Researcher: The target is a DUF4404 family protein from Lysobacter, possibly a single domain of it. The site spans a helical surface and the C-terminal tail, and the binder is a nanobody.

Target sequence: MPLSRERLEAELTALEAQLPQIEDGSDRHDVLAAFARVANPVLDQAAPEDYAYAVDRVQAMLAARGLVLEDDGVG

Starting nanobody: QLQLVESGGGLVQAGGSMRLSCAASGFTGYGVAGWHRQAPGKQRELVAKIIGDRTKYDDSVKGRFTISRDNTKNTVYLQMNSLKVEDTAVYYCAAQRLVSPGGEVYWGQGTQVTVSS

Predicted starting complex, target first:
Amino acid sequence: MPLSRERLEAELTALEAQLPQIEDGSDRHDVLAAFARVANPVLDQAAPEDYAYAVDRVQAMLAARGLVLEDDGVG
Amino acid sequence: QLQLVESGGGLVQAGGSMRLSCAASGFTGYGVAGWHRQAPGKQRELVAKIIGDRTKYDDSVKGRFTISRDNTKNTVYLQMNSLKVEDTAVYYCAAQRLVSPGGEVYWGQGTQVTVSS
């Protein structure tokens, strides 16, 4: 069952709060692995109409912290 | 298991249109999705990419091709208009999770598009 928009906002806010703590506790490569474990379940639970918003929010969190996504495999 | 299945390829006359589809099974979102093509004797090249609601196109297809997706069907589309003989290639769907620490990319089997003059 997908998250309501309100629950999704709460989960995204929680992700944003966790990211600095993950950075402090991990090497850079391990940061993305640790973040994936908490971020991907949130993205998987977003309703179809909220998915692009959730993607944009997660990308913005990472960009604000200077983290580069390893998604070049698609191009 | 994650699988990507392309469909919609075939033979079309120059100036014609065709829509390719890429249906994913095994997860509910792509994160990053795109289309590549490979003509005989050439390297595989990116044609179009979509991340969230942002799109990117190769210059050779800009204005003629449109990538889109329907999240309710977990499907990505490539609408190809004003087709040219040089668009002839095998077209591959590719997808990746938004946060992918190992960089794993999933590929479809490819679908042939042939544009005749």

Modeller: All structures and binding changes here are computed, not measured. Numbering runs sequentially along each chain, without an antibody scheme.

Researcher: The first design changes isoleucine 51 to valine and aspartate 53 to glutamate in CDR2. Ile51 grazes target Val55 and Gln59, and Asp53 grazes target Ala52. How should it rank against the starting baseline?

Modeller: Level, by prediction, so neither mutation stays. Glu53 rests against target Ala52, while Val51 remains at the margin.

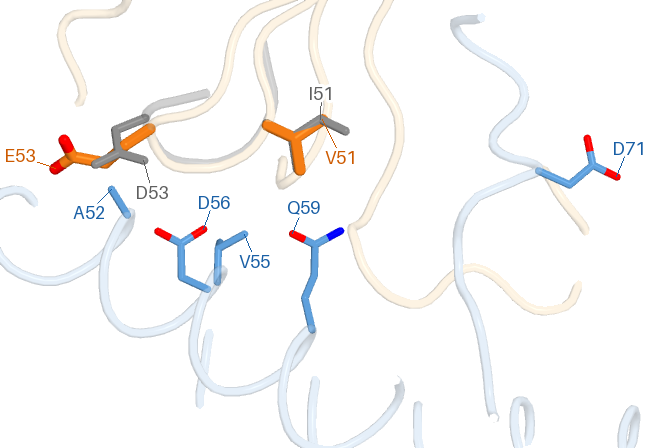
Isoleucine 51 to valine and aspartate 53 to glutamate, with old side chains gray, new ones orange, and target residues including Ala52, Val55 and Gln59 blue. The close-ups each come from a single predicted structure, whose polar contacts are dashed; only those that persist from model to model count as bonds in the text.

Researcher: CDR2's Arg54 hydrogen-bonds to target Gln59. Can a design with arginine 54 to histidine out-bind the baseline?

Modeller: No, a tie is predicted, and arginine stays. Histidine loses that bond and only brushes target Asp56, suggesting the bond contributes little.

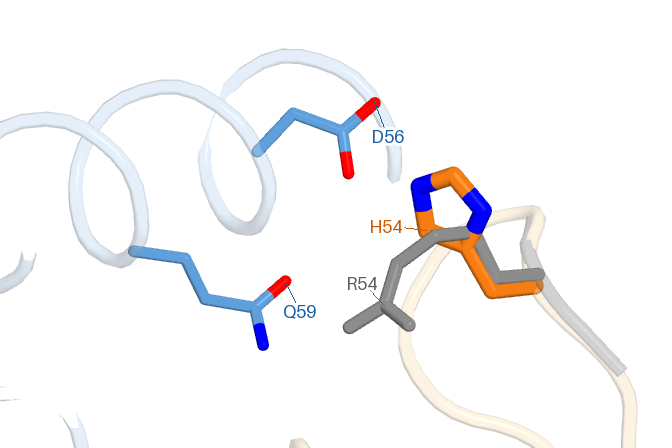
Arginine 54 to histidine, with target Asp56 and Gln59.

Researcher: CDR1's Val32 lies against target Val74. If we change valine 32 to arginine, which way would binding move?

Modeller: Probably nowhere, by prediction, so valine stays. Arginine reaches target Leu69 and Asp72, but binder Lys49 loses contact with target Val74. The gains and losses may cancel.

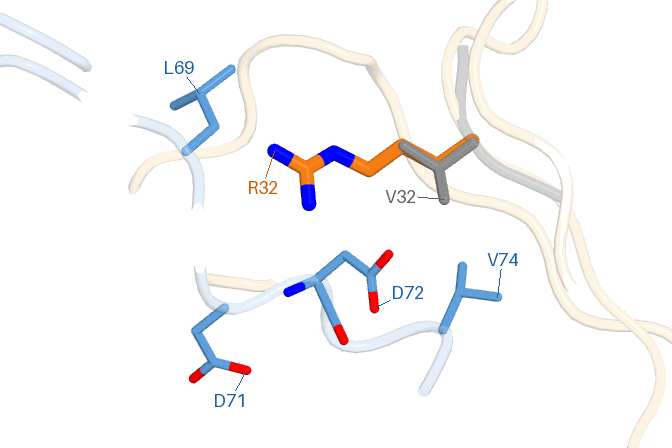
Valine 32 to arginine, with target Leu69, Asp71, Asp72 and Val74.

Researcher: CDR3's Ser100 has no lasting target contact. How should serine 100 to asparagine rank?

Modeller: Above the baseline in predicted binding, so it is carried forward. Asn100 has no stable contact either, but binder Gln96 now meets target Asp72 and Val74. The effect may be indirect, through the loop's shape.

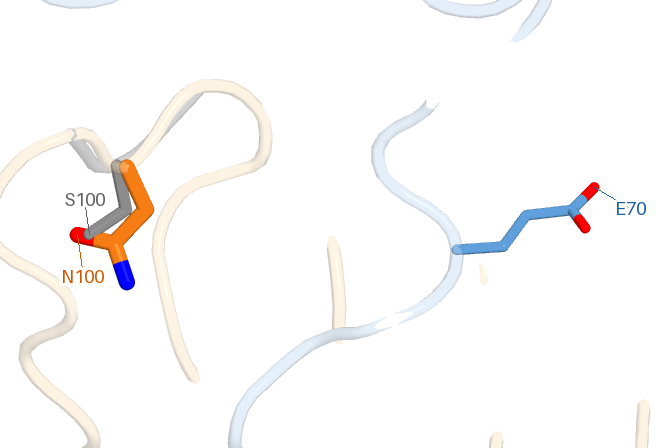
Serine 100 to asparagine, with target Glu70.

Researcher: CDR1's Gly29 lightly touches target Asp44 and Tyr51. Can glycine 29 to asparagine beat the baseline?

Modeller: Yes, it is predicted to, and it joins the baseline. Asn29 hydrogen-bonds to target Asn40, Asp44 and Tyr51 and nestles against Leu43. An amide can both donate and accept hydrogen bonds, which probably suits this largely polar patch. That apparently outweighs binder Thr72 and Arg97 losing contact with target Pro48 and Asn40, respectively.

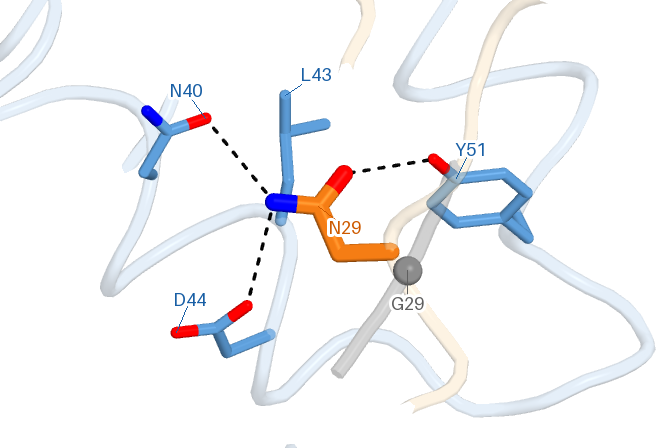
Glycine 29 to asparagine, with target Asn40, Leu43, Asp44 and Tyr51.

Researcher: The backbone of CDR1's Gly31 hydrogen-bonds to target Tyr51. Where would glycine 31 to isoleucine take binding?

Modeller: It is expected to stay flat, leaving the baseline unchanged. Ile31 lies against target Leu43 and Tyr51, but the backbone bond goes, and binder Asn29 loses its hold on target Asn40 and Leu43. It looks like an even trade.

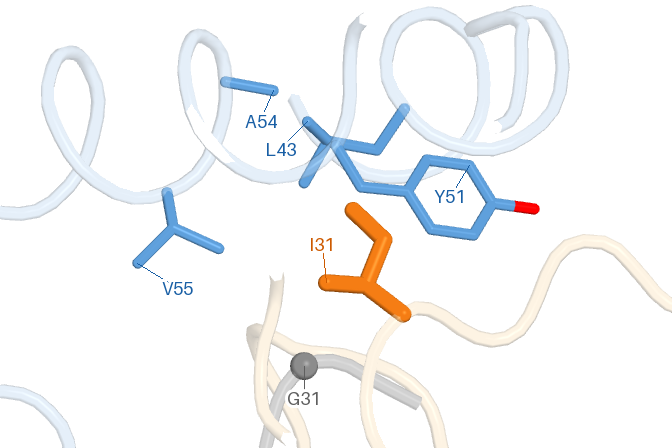
Glycine 31 to isoleucine, with target Leu43, Tyr51, Ala54 and Val55.

Researcher: How should glycine 31 to isoleucine rank together with isoleucine 51 to threonine? Gly31 has that backbone bond, and Ile51 skims target Val55, Asp56, Gln59 and Asp72.

Modeller: Above the baseline, by prediction, and both are kept. Ile31 again meets target Leu43 and Tyr51, Thr51 settles against target Val55, and binder Asn29's backbone now bonds to target Asp44, although its bonds to Asn40 and Tyr51 go. Since Ile31 alone ties, threonine makes the difference here, perhaps by letting the loops seat better. Whether it would help without Ile31 is unknown.

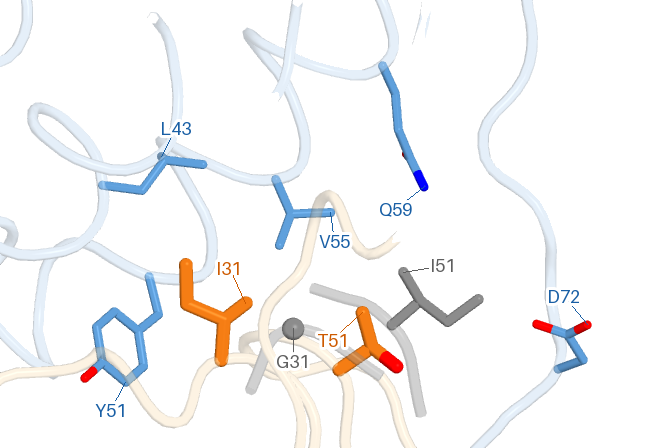
Glycine 31 to isoleucine and isoleucine 51 to threonine, with target Leu43, Tyr51 and Val55.

Researcher: Ala94, at the base of CDR3, touches target Val74. Can a design with alanine 94 to tryptophan out-bind the baseline?

Modeller: No, it is predicted to fall far short, so alanine stays. Trp94 still touches Val74, but binder Asn29 loses both bonds to target Asp44. The bulky ring probably shifts the binder out of register.

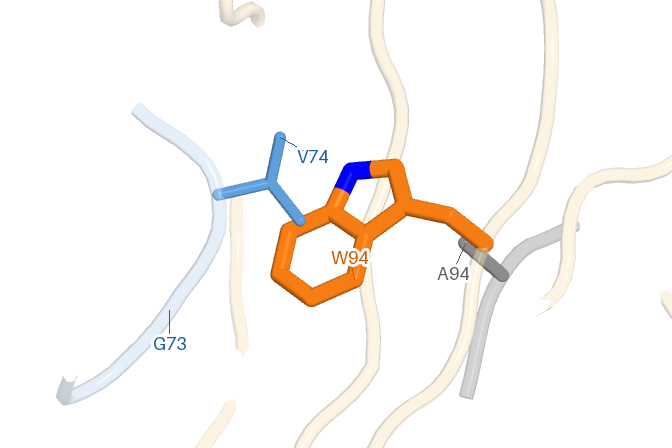
Alanine 94 to tryptophan, with target Gly73 and Val74.

Researcher: CDR3's Pro101 sits on target Leu32, Ala33 and Ala36. Which way would proline 101 to valine move binding?

Modeller: Sharply downward, by prediction, so proline stays. No reliable bound arrangement emerges, leaving the new contacts unknown. Valine is also nonpolar, so proline's ring shape or backbone restraint may be what matters.

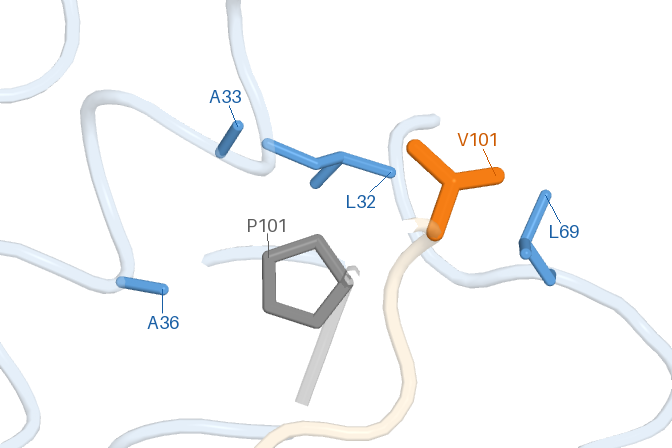
Proline 101 to valine, with target Leu32, Ala33, Ala36 and Leu69.

Researcher: Binder Thr51 rests on target Val55. How should threonine 51 to valine rank?

Modeller: Below the baseline in modelled binding, so it is dropped. Val51 only grazes target Val55 and Asp71, and binder Asn29 loses its backbone bond. Valine is about threonine's size, and isoleucine also trails, so the hydroxyl seems useful, although it shows no hydrogen bond to the target.

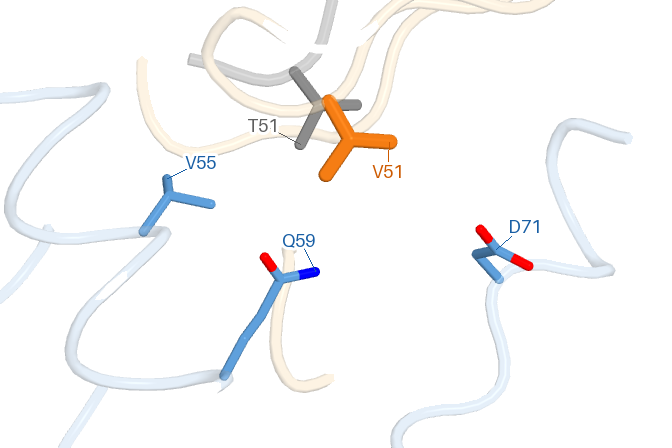
Threonine 51 to valine, with target Val55, Gln59 and Asp71.

Researcher: CDR1's Thr28 now just brushes target Asp44. Can threonine 28 to asparagine beat the baseline?

Modeller: No, its predicted binding falls short, and threonine stays. Asn28 is equally peripheral, but binder Asn29 loses its backbone bond and binder Leu98 leaves target Leu43. Threonine may help position its neighbour.

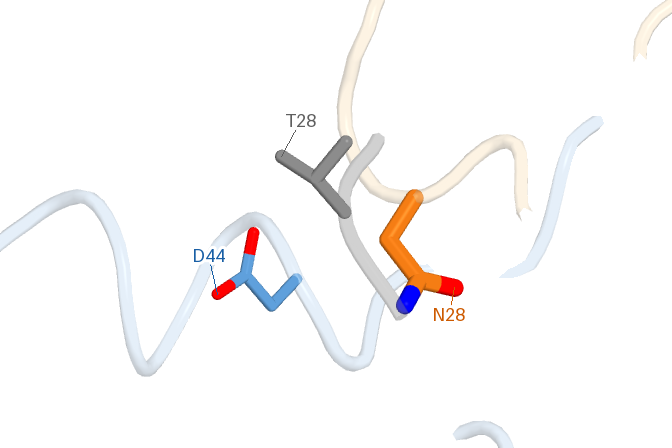
Threonine 28 to asparagine, with target Asp44.

Researcher: Binder Asn29 bonds to target Asp44, binder Ile31 contacts target Tyr51, and both touch target Leu43. Where would binding go with asparagine 29 to leucine plus isoleucine 31 to aspartate?

Modeller: Downward, by prediction, so neither is kept. Leu29 lies against target Tyr51, while Asp31 hydrogen-bonds to that tyrosine and touches target Val55. Position 29's bonds to Asp44 vanish, and binder Asp53 gains a backbone bond to target Asp56 but brings like charges together. Lost bonds or repulsion could contribute, and neither mutation can be blamed alone.

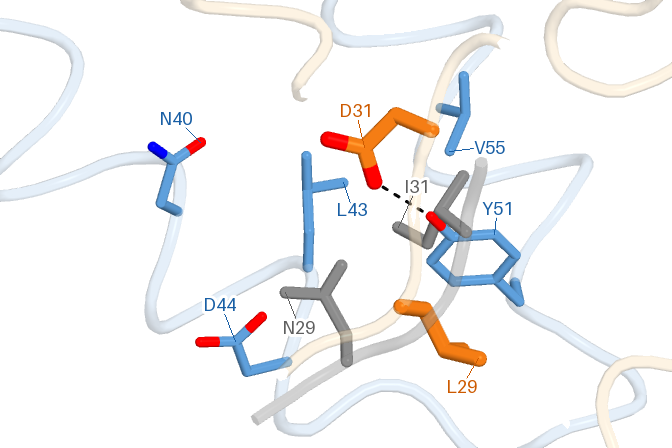
Asparagine 29 to leucine and isoleucine 31 to aspartate, with target Leu43, Asp44, Tyr51 and Val55.

Researcher: How should asparagine 29 to serine rank, given those same Asn29 contacts with target Leu43 and Asp44?

Modeller: Below the baseline, as computed, so asparagine stays. Serine touches both and keeps a side-chain bond to Asp44, but loses the backbone bond. A shorter polar group apparently cannot reproduce the amide's fit.

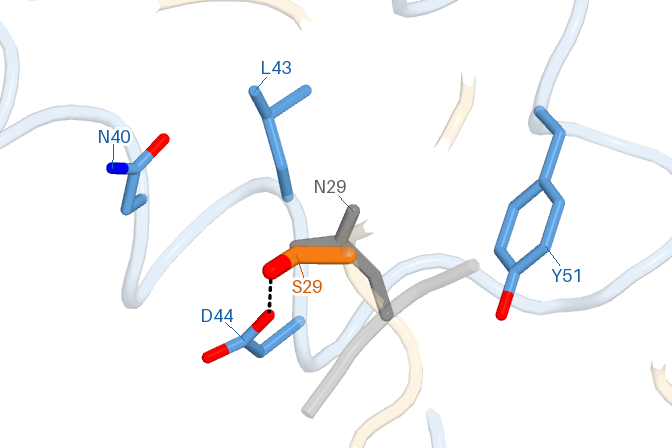
Asparagine 29 to serine, with target Asn40, Leu43, Asp44 and Tyr51.

Researcher: CDR3's Gln96 presses against target Val74 and hydrogen-bonds to its backbone. Can a design with glutamine 96 to leucine out-bind the baseline?

Modeller: No, it is predicted to be far weaker and is discarded. Its placement on the target is uncertain. Leucine's side chain cannot form that hydrogen bond, which may be needed to secure the tail.

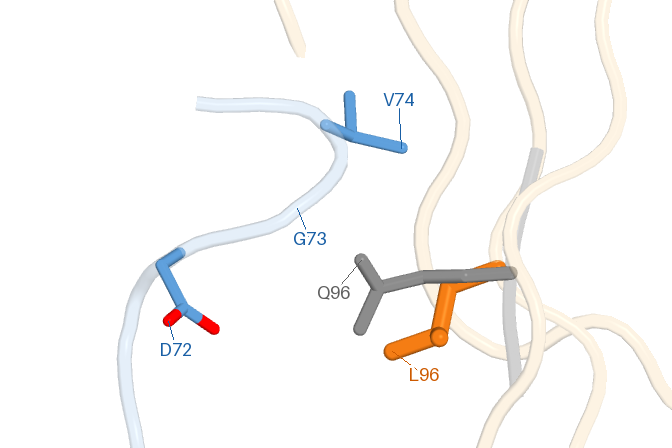
Glutamine 96 to leucine, overlaid on the earlier design's pose, with target Asp72, Gly73 and Val74.

Researcher: CDR3's Ala95 hardly reaches target Val74. Which way would alanine 95 to phenylalanine move binding?

Modeller: Steeply downward, by prediction, so alanine stays. There is no trustworthy complex whose contacts could explain it, though a large ring might disrupt the loop's base.

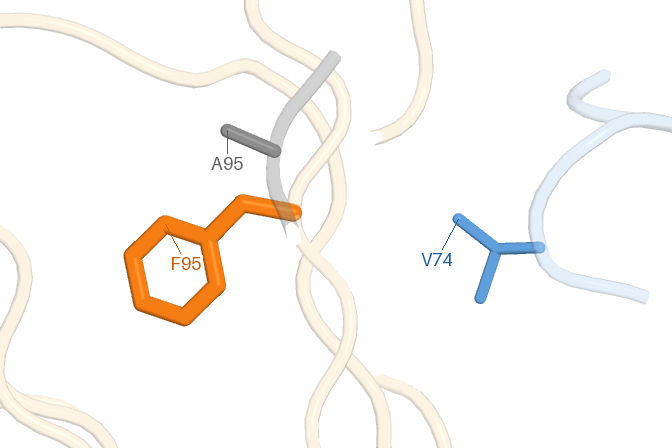
Alanine 95 to phenylalanine, with target Val74.

Researcher: CDR3's Val105 lies against target Gly73. How should valine 105 to isoleucine rank?

Modeller: Below the baseline in predicted binding, so valine stays. Ile105 keeps the contact. Elsewhere, binder Thr28 gains a bond to target Asp44's backbone, while binder Asn29 loses its own backbone bond to that residue. The local contacts do not explain the drop.

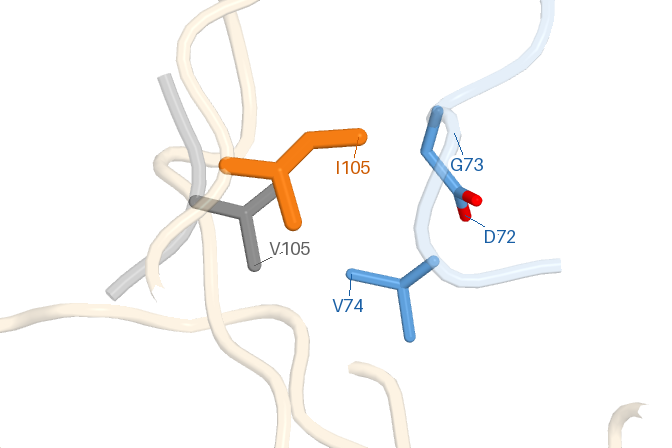
Valine 105 to isoleucine, with target Asp72, Gly73 and Val74.

Researcher: Which design is best overall?

Modeller: The one combining serine 100 to asparagine, glycine 29 to asparagine, glycine 31 to isoleucine and isoleucine 51 to threonine. It is predicted to bind far better than the start, with a confidently modelled interface.

Its sequence: QLQLVESGGGLVQAGGSMRLSCAASGFTNYIVAGWHRQAPGKQRELVAKITGDRTKYDDSVKGRFTISRDNTKNTVYLQMNSLKVEDTAVYYCAAQRLVNPGGEVYWGQGTQVTVSS

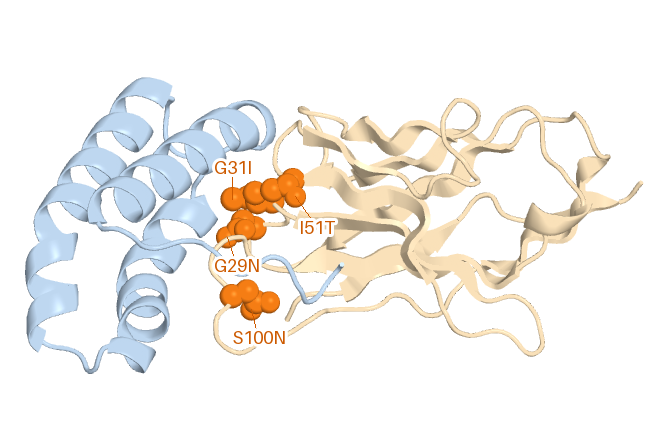
The whole final complex, with the target pale blue, the binder pale orange, and side chains that differ from the start as orange spheres.

Researcher: What does this target want from a binder?

Modeller: On the helices, the predictions favor nonpolar packing with well-placed polar groups. Binder Leu98 covers target Leu43, Val55 and Val58, while binder Val99 and Pro101 cover the patch around target Ala36. Target Asp44 takes hydrogen bonds from binder Asn29 and a salt bridge from binder Arg97. The preferred binder residues include an amide at 29, threonine at 51 alongside Ile31, asparagine at 100 and proline at 101.

At the tail, they favor polar side chains that grip the target's backbone: binder His36 and Gln96 at target Val74, and binder Lys49 at target Gly75. They argue against bulky rings at binder positions 94 and 95, leucine at 96, and even modest swaps such as asparagine at 28 or isoleucine at 105.